# Shaping a nanobody against a DUF2591 protein

The target is a DUF2591 domain-containing protein from Enterobacteriaceae.

Target sequence: MKVKTSQLTGRQLDFATAVSIGWGDGGYRERHLHILPEYTTGWMECGGVLTEFITGLALHNRKEHWIASALNGPSQVGKSPQEAICRAVVLARLGDEVDIPDELTN

Starting nanobody (VHH): QVQLVESGGGLVQAGGSLRLSCAASGFTFSIVVMYWYRQAPGKEREWVAAIASNGRKSEYADSVKGRFTISRDNAKNTVYLQMNSLKPEDTAVYYCYVSFLGEYWGQGTQVTVSA

Backbone model:
């Protein structure tokens, strides 16, 4: 199922982030969903994404929204810094729509 | 530049154990899933195990479940494969693999299990 990058959250955003950095060998990604890295819920994995790909990260001055920019990409917003970071990387590397496995759509 | 270097292979009797290591460099190891594959003579390369970036979840091919354990040490940029209860069918070259801005394979380490 195609999903807009700006609408990705949770496990869908974790998946898109993993794909954007080259995860899987194509034929095995769907078989490995339970080991999908947790980019959107913590700093360990997201911190590596931040340092590898992100050129800007800021809190909106009215709070509750973070803004992130990846090299060569437009800014993305998120309710958390991880969400903004991951959306920015996905937009820059995969574009504004991503194919999401059916297992992650409900 | 990405490098993956496997070690720890050798000759072992059936029922024995070996521990393989894969030293990784040239990429952000802590954010990627790491894999072990193997290839027996005259066969296609087959997946053996995978481990999540934080090391907390892993997956195994059915043929090795309960006998092999994948682990990683992100401080040392190293992934391991503990192989127990080895069988002659486990004889193969074992490869470390990663997909991170490209696909990369190690040179492999030979495991030979004698009857």
């Amino acid at each position: 199922m195609k999903v807009k990058t700006s609408q990705l959250t949770g496990r869908q955003l974790d998946f898109a982030t993993a794909v954007s950095i080259g995860w899987g060998d194509g034929g095995y990604r769907e078989r490995h969903l339970h080991i999908l890295p947790e980019y959107t819920t913590g700093w360990m994995e997201c911190g590596g994404v931040l340092t590898e790909f992100i050129t800007g990260l800021a809190l909106h001055n009215r709070k509750e929204h973070w803004i992130a920019s990846a090299l060569n990409g437009p800014s993305q917003v998120g309710k958390s810094p991880q969400e903004a970071i991951c959306r920015a990387v996905v937009l820059a590397r995969l574009g504004d729509e991503v194919d999401i496995p059916d297992e992650l759509t409900n | 530049q990405v490098q993956l270097v496997e070690s720890g292979g050798g000759l072992v009797q059936a029922g024995g154990s070996l521990r393989l290591s894969c030293a990784a460099s040239g990429f952000t190891f802590s954010i990627v899933v790491m894999y072990w594959y193997r290839q027996a003579p005259g066969k296609e390369r087959e997946w053996v195990a995978a481990i999540a970036s934080n090391g907390r979840k892993s997956e195994y091919a059915d043929s090795v479940k309960g006998r092999f354990t994948i682990s990683r040490d992100n401080a040392k940029n190293t992934v391991y494969l503990q192989m127990n209860s080895l069988k002659p069918e486990d004889t193969a070259v074992y490869y470390c693999y990663v997909s991170f801005l490209g696909e990369y394979w190690g040179q492999g380490t030979q495991v030979t299990v004698s009857a």

The target's site spans helices and loops, mixing hydrophobic residues (Ile21, Trp23, Ile35, Pro37, Val49, Phe53) with polar ones (His32, His34, Glu45, Glu52). Numbering runs sequentially along each chain, without an antibody scheme.

All structures and outcomes here are computed by a model, and none is measured in an experiment. Each step applies substitutions to the reference, the best binder so far.

## Step 1: Ile31→Glu + Glu59→Ile + Ser99→Ile

Predicted affinity falls sharply. The variant cannot be placed reliably, so its contacts are unknown. In the reference, CDR1's Ile31 lies against target Ile21, Glu45, Gly48 and Val49. A carboxylate plausibly suits this nonpolar, acid-edged patch poorly, though the other substitutions may contribute.

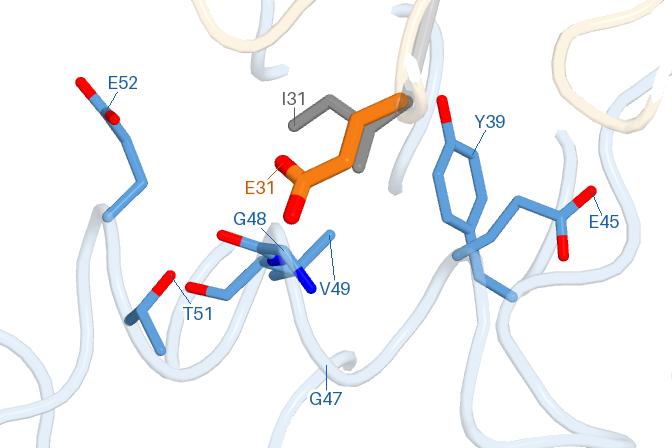
Ile31→Glu is overlaid on the reference pose near target Glu45, Gly48 and Val49, with the old side chain gray, the new orange and the target blue. Each close-up shows one of several predicted models, with close polar atoms joined by dashes; some don't hold up in repeat predictions, and the text doesn't count them.

## Step 2: Ala52→Gly

This CDR2 substitution is predicted to be helpful, and the variant becomes the reference. Alanine rests on target Ile35, whereas glycine only grazes it. Contacts do not explain the gain; extra backbone freedom may let the loop settle better.

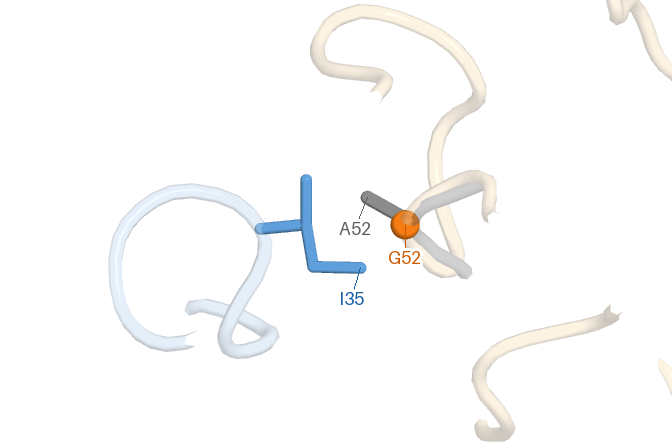
Ala52→Gly is shown beside target Ile35.

## Step 3: Asn54→Ser + Ser99→Tyr + Leu101→Thr

The combination is computed to be unfavorable. In CDR3, Leu101 covers target Ile21 and Phe53 and forms a backbone hydrogen bond with the former. The shorter, polar threonine gives up these interactions, and Tyr99 loses serine's bond to target Gly22. New CDR2 salt bridges apparently cannot compensate.

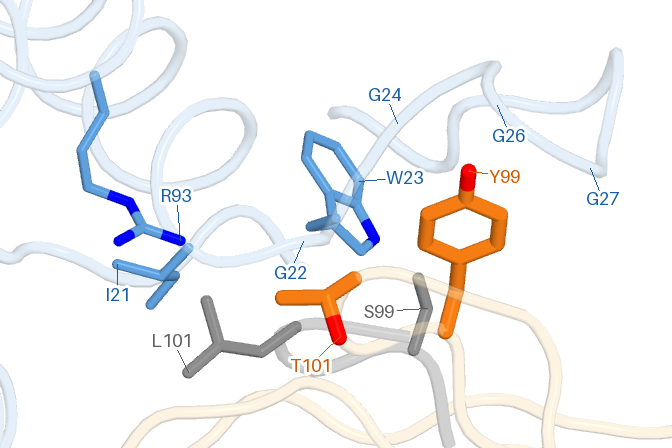
Ser99→Tyr + Leu101→Thr appear with target Ile21, Gly22 and Arg93.

## Step 4: Ser30→Ile + Ser58→Thr + Ser99→Asp

Predicted affinity is about unchanged, so the reference stays. Binder Ile30 gains packing against target Met44, while Thr58 keeps a backbone bond to target His34. Asp99 loses the bond to target Gly22 and brings a like charge near target Asp25. Gains and losses may cancel.

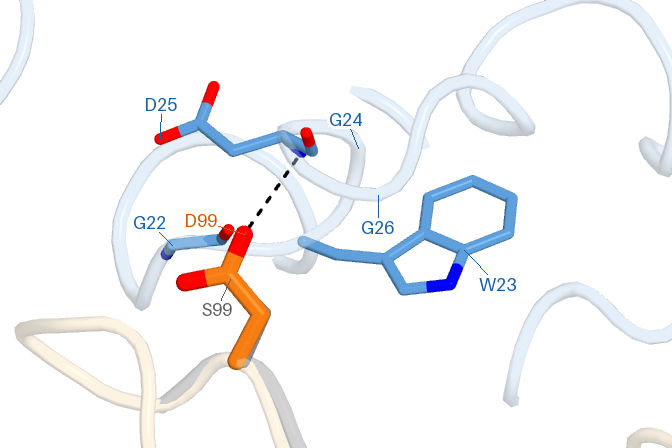
Ser99→Asp is drawn near target Gly22 and Asp25.

## Step 5: Ser30→Thr + Val33→Ile + Ser99→Arg

Predicted affinity rises, and all three substitutions enter the reference. Each CDR1 side chain grows by one carbon: Thr30 now rests against target Met44, and Ile33 reaches target Ile35 as well as Trp23 and Pro37. Arg99 keeps the hydrogen bond to target Gly22 and adds packing there. Fuller surface contact is a likely reason, but no single substitution can be credited.

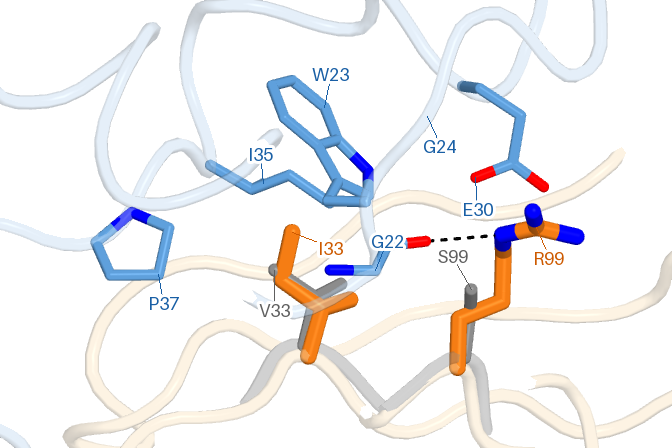
Ser99→Arg + Val33→Ile are shown with target Gly22, Trp23, Ile35 and Pro37.

## Step 6: Ser53→Ile

Isoleucine at this CDR2 position is predicted to be harmful. It keeps contact with target Pro37 but replaces serine's hydrogen bond to target Glu45 with nonpolar packing, probably a poor trade beside a carboxylate. Binder Thr30 and Ile31 also lose some contact.

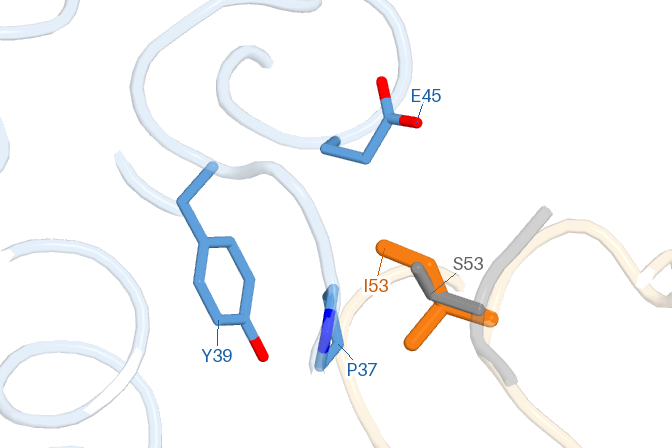
Ser53→Ile appears beside target Pro37, Tyr39 and Glu45.

## Step 7: Ser58→Gly + Glu59→Gly + Phe100→Leu

Together these lower predicted affinity. Removing the binder's Glu59 side chain removes a hydrogen bond to target His32 and packing against both histidines. In CDR3, Leu100 touches target Ile21 where phenylalanine touches target Glu52. Adjacent glycines may also loosen CDR2.

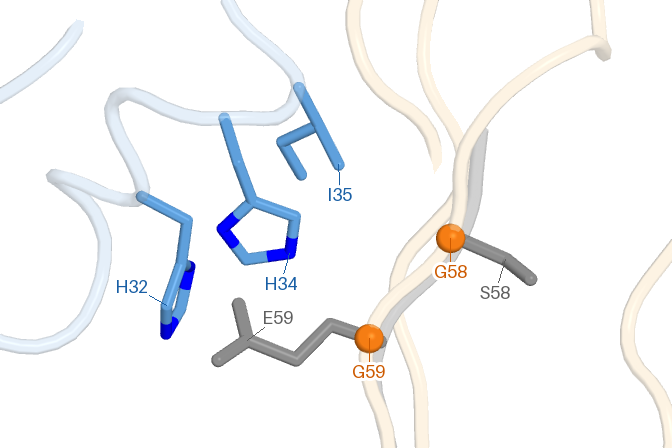
Glu59→Gly + Ser58→Gly are drawn with target His32, His34 and Ile35.

## Step 8: Leu101→Trp

This substitution is computed to be strongly unfavorable. The backbone bond to target Ile21 survives, but the indole lies against target Phe53 and Arg93, giving up leucine's packing with Ile21. The ring seems too bulky for the space leucine occupies.

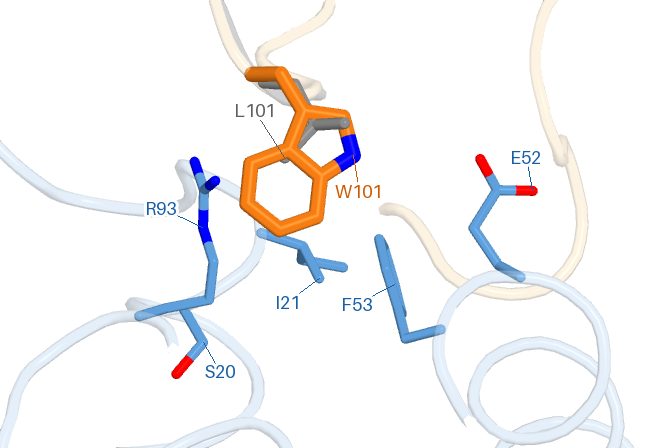
Leu101→Trp is shown among target Ile21, Phe53 and Arg93.

## Step 9: Ile31→Val + Arg99→Ser + Leu101→Gln

A large fall in predicted affinity follows. Binder Val31 no longer reaches target Val49, and Gln101 loses packing against target Ile21. Ser99 bonds to the target backbone at Gly22 and Gly24, so thinner hydrophobic contact is the likelier cause.

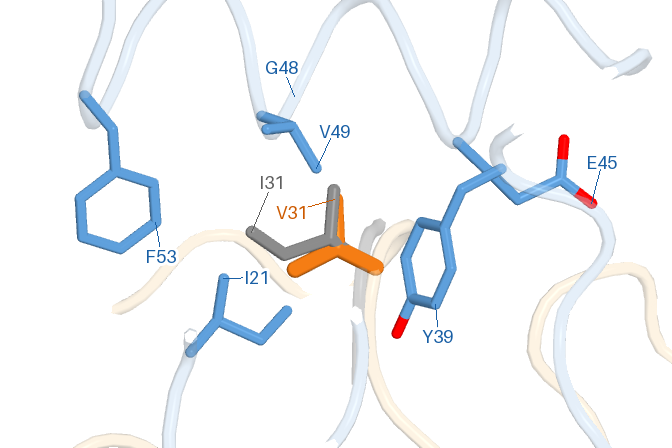
Ile31→Val appears with target Ile21, Gly48 and Val49.

## Step 10: Ala50→Met + Ser53→Gly + Leu101→Gly

This set is predicted to be very harmful. In CDR2, Met50 gains contact with target His32 and Ile35, but Gly53 loses the bond to target Glu45. Binder Gly101 retains only its backbone bond, leaving target Ile21 and Phe53 without leucine's cover. The missing side chains probably outweigh the added one.

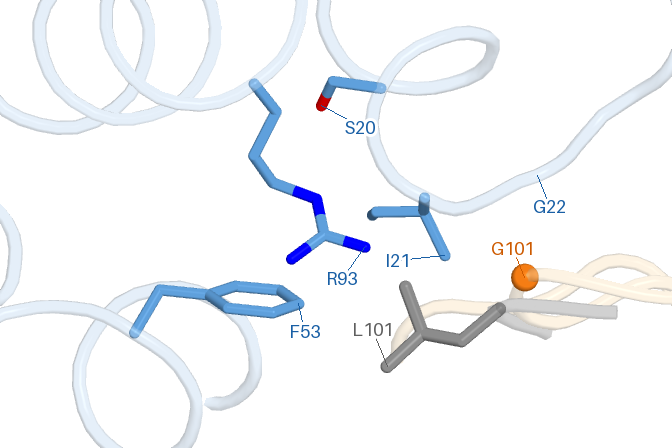
Leu101→Gly is drawn beside target Ile21 and Phe53.

## Step 11: Ser53→Tyr + Ser58→Thr + Arg99→Ser

Predicted affinity drops steeply, and no dependable binding geometry emerges. The reference's Ser53 sits against target Pro37 and Glu45, where an aromatic ring may not fit, although there are no new contacts to confirm this.

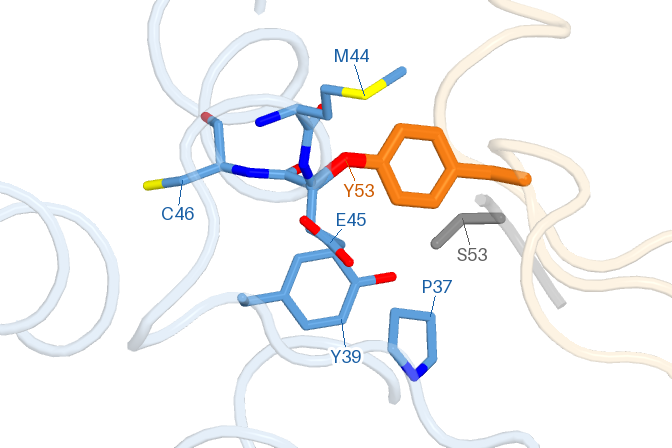
Ser53→Tyr is shown with target Pro37, Met44 and Glu45.

## Step 12: Thr28→Asn + Ile33→Thr + Phe100→Ile

The computed effect is highly unfavorable. Target Glu52 loses both its hydrogen bond from binder Thr28 and its packing with Phe100. Binder Thr33, smaller and more polar than isoleucine, only skims target Trp23, Ile35 and Pro37. Any of these losses could matter.

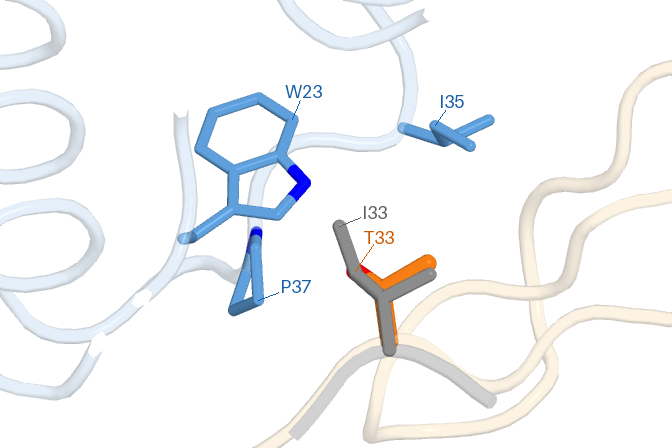
Ile33→Thr appears beside target Trp23, Ile35 and Pro37.

## Step 13: Ile31→Thr + Ile33→Met + Tyr35→Pro

These CDR1 substitutions are predicted to be severely harmful. Thr31 keeps the backbone bond to target Tyr39 but loses isoleucine's hydrophobic contacts. Met33 trades target Pro37 for Tyr28. Pro35 loses the hydrogen bond to target Trp23 and may distort the binder's strand.

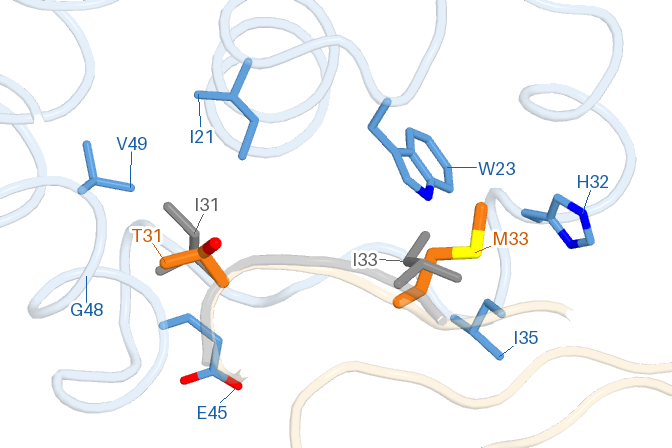
Ile31→Thr + Ile33→Met are drawn with target Ile21, Trp23, Ile35 and Val49.

## Step 14: Ile33→Phe + Arg99→Tyr + Leu101→Ile

Here predicted affinity falls a long way. The modelled complex is too uncertain to supply contacts. The reference's Ile33 and Leu101 both sit on hydrophobic target patches, where a rigid ring or altered branching could spoil the fit.

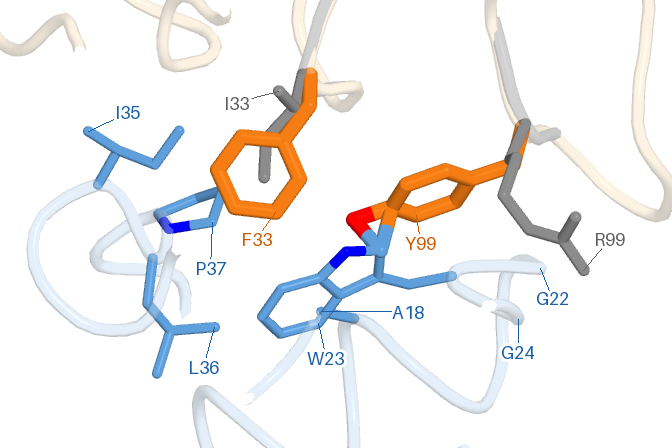
Arg99→Tyr + Ile33→Phe are shown near target Gly22, Trp23 and Ile35.

## Step 15: Ile31→Ala + Asn54→Ser + Arg99→Tyr

The trio is computed to be very unfavorable. Binder Ala31 is too short for target Ile21, Glu45 and Val49, and Ser54 loses asparagine's bond to target Glu45. Tyr99 lies against target Gly22 and Asp25 without arginine's hydrogen bond. Suspicion again falls on lost packing at position 31.

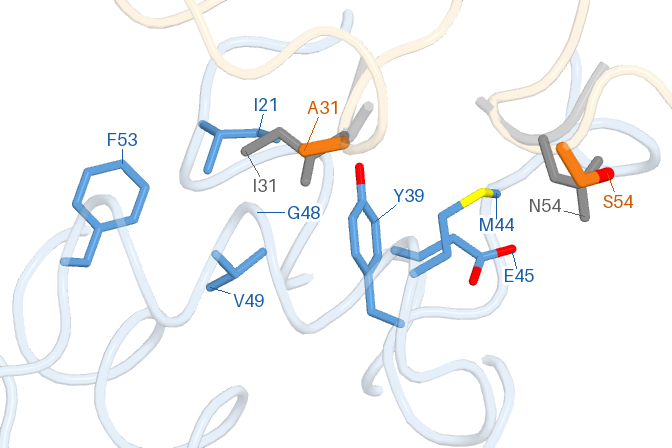
Ile31→Ala + Asn54→Ser appear with target Ile21, Met44, Glu45 and Val49.

## Step 16: Tyr35→Val

This substitution is predicted to be harmless but brings no clear gain, and the reference stays. Valine loses the hydrogen bond to target Trp23 and finds no lasting partner, while framework Trp47 gains contact with target Arg31. That bond appears dispensable.

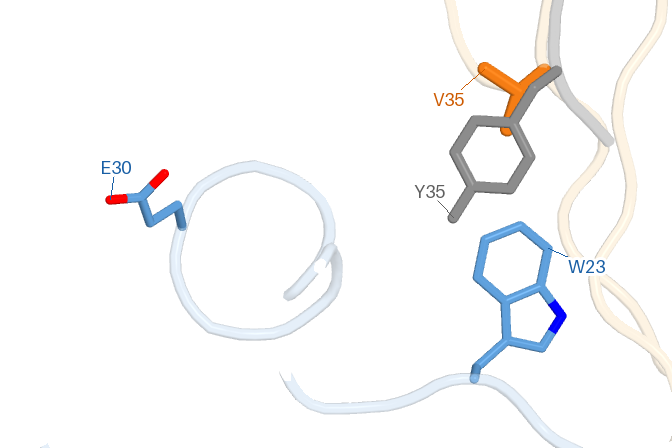
Tyr35→Val is drawn near target Trp23 and Glu30.

## Step 17: Ile31→Val + Asn54→Tyr + Tyr97→Phe

Predicted affinity is much lower. Binder Val31 loses packing with target Glu45 and Val49, while Tyr54 leans on target Met44 and Glu45 without asparagine's hydrogen bond. Neither ring at CDR3 position 97 steadily touches the target. Trimming even one carbon from Ile31 may be costly, though this is not isolated.

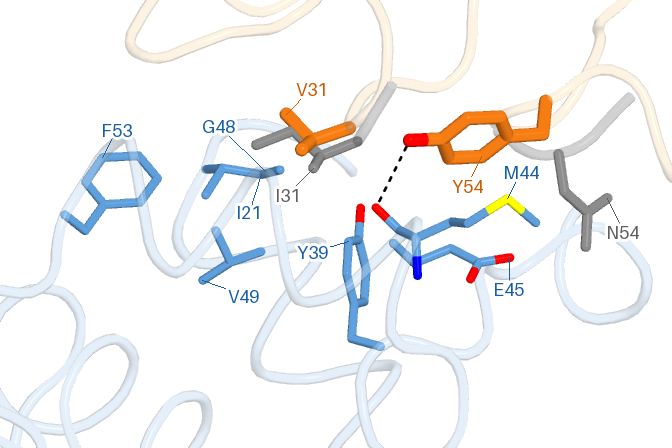
Ile31→Val + Asn54→Tyr are shown with target Met44, Glu45 and Val49.

## Step 18: Tyr35→Val + Asn54→Ser + Tyr97→Glu

The combination is computed to be favorable and becomes the reference. Target Tyr28 now packs against binder Val35 and Ile33, with Glu97 just brushing it, and Ile33 also reaches target His32. Hydrogen bonds from binder positions 35, 54 and 99 are lost. Removing two bulky tyrosines may make room for target Tyr28. Since Tyr35→Val alone is neutral, the gain seems to require at least one of its companions.

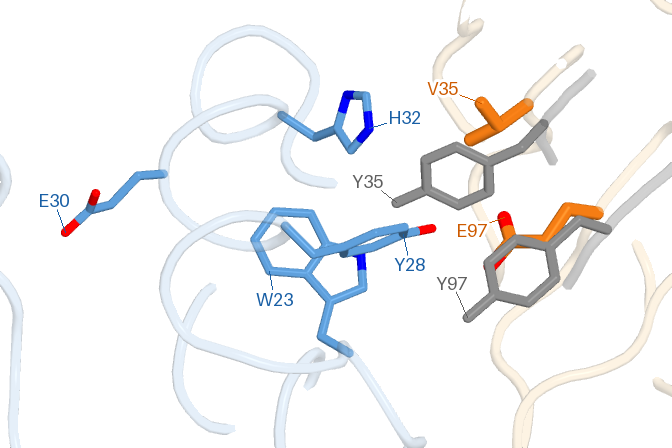
Tyr35→Val + Tyr97→Glu appear beside target Trp23, Tyr28 and His32.

## The resulting design

The step 18 design is the best overall, with predicted affinity far above the start. It carries Ser30→Thr + Val33→Ile + Tyr35→Val + Ala52→Gly + Asn54→Ser + Tyr97→Glu + Ser99→Arg.

Final sequence: QVQLVESGGGLVQAGGSLRLSCAASGFTFTIVIMVWYRQAPGKEREWVAAIGSSGRKSEYADSVKGRFTISRDNAKNTVYLQMNSLKPEDTAVYYCEVRFLGEYWGQGTQVTVSA

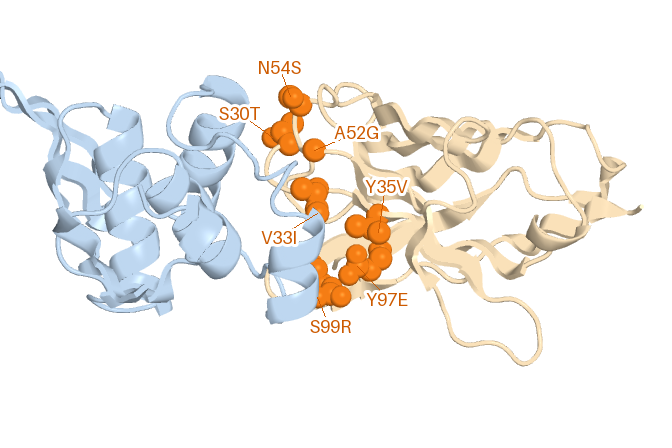
The final complex shows the target in pale blue and the binder in pale orange, with side chains that differ from the start as orange spheres.

## What this target wants

The predictions favor closely fitted aliphatic side chains on the binder: Ile31 against target Ile21, Gly48 and Val49; Ile33 across target Trp23, Ile35 and Pro37; and Leu101 on target Ile21 and Phe53. Backbone hydrogen bonds from positions 31 and 101 accompany this packing but do not appear to replace it.

Around that core, they favor a small hydrogen-bond donor at binder position 53, facing target Glu45, and glycine at 52. Binder Thr28, Glu59 and Phe100 are retained, while Thr30, Val35, Ser54, Glu97 and Arg99 bring predicted gains only as members of combinations.

The predictions argue against shortening Ile31 or making it polar, putting bulk at 53, and replacing Leu101 with a larger, smaller or polar residue. Single substitutions support the warnings about bulk at 53 and 101; the others are inferred from combined changes.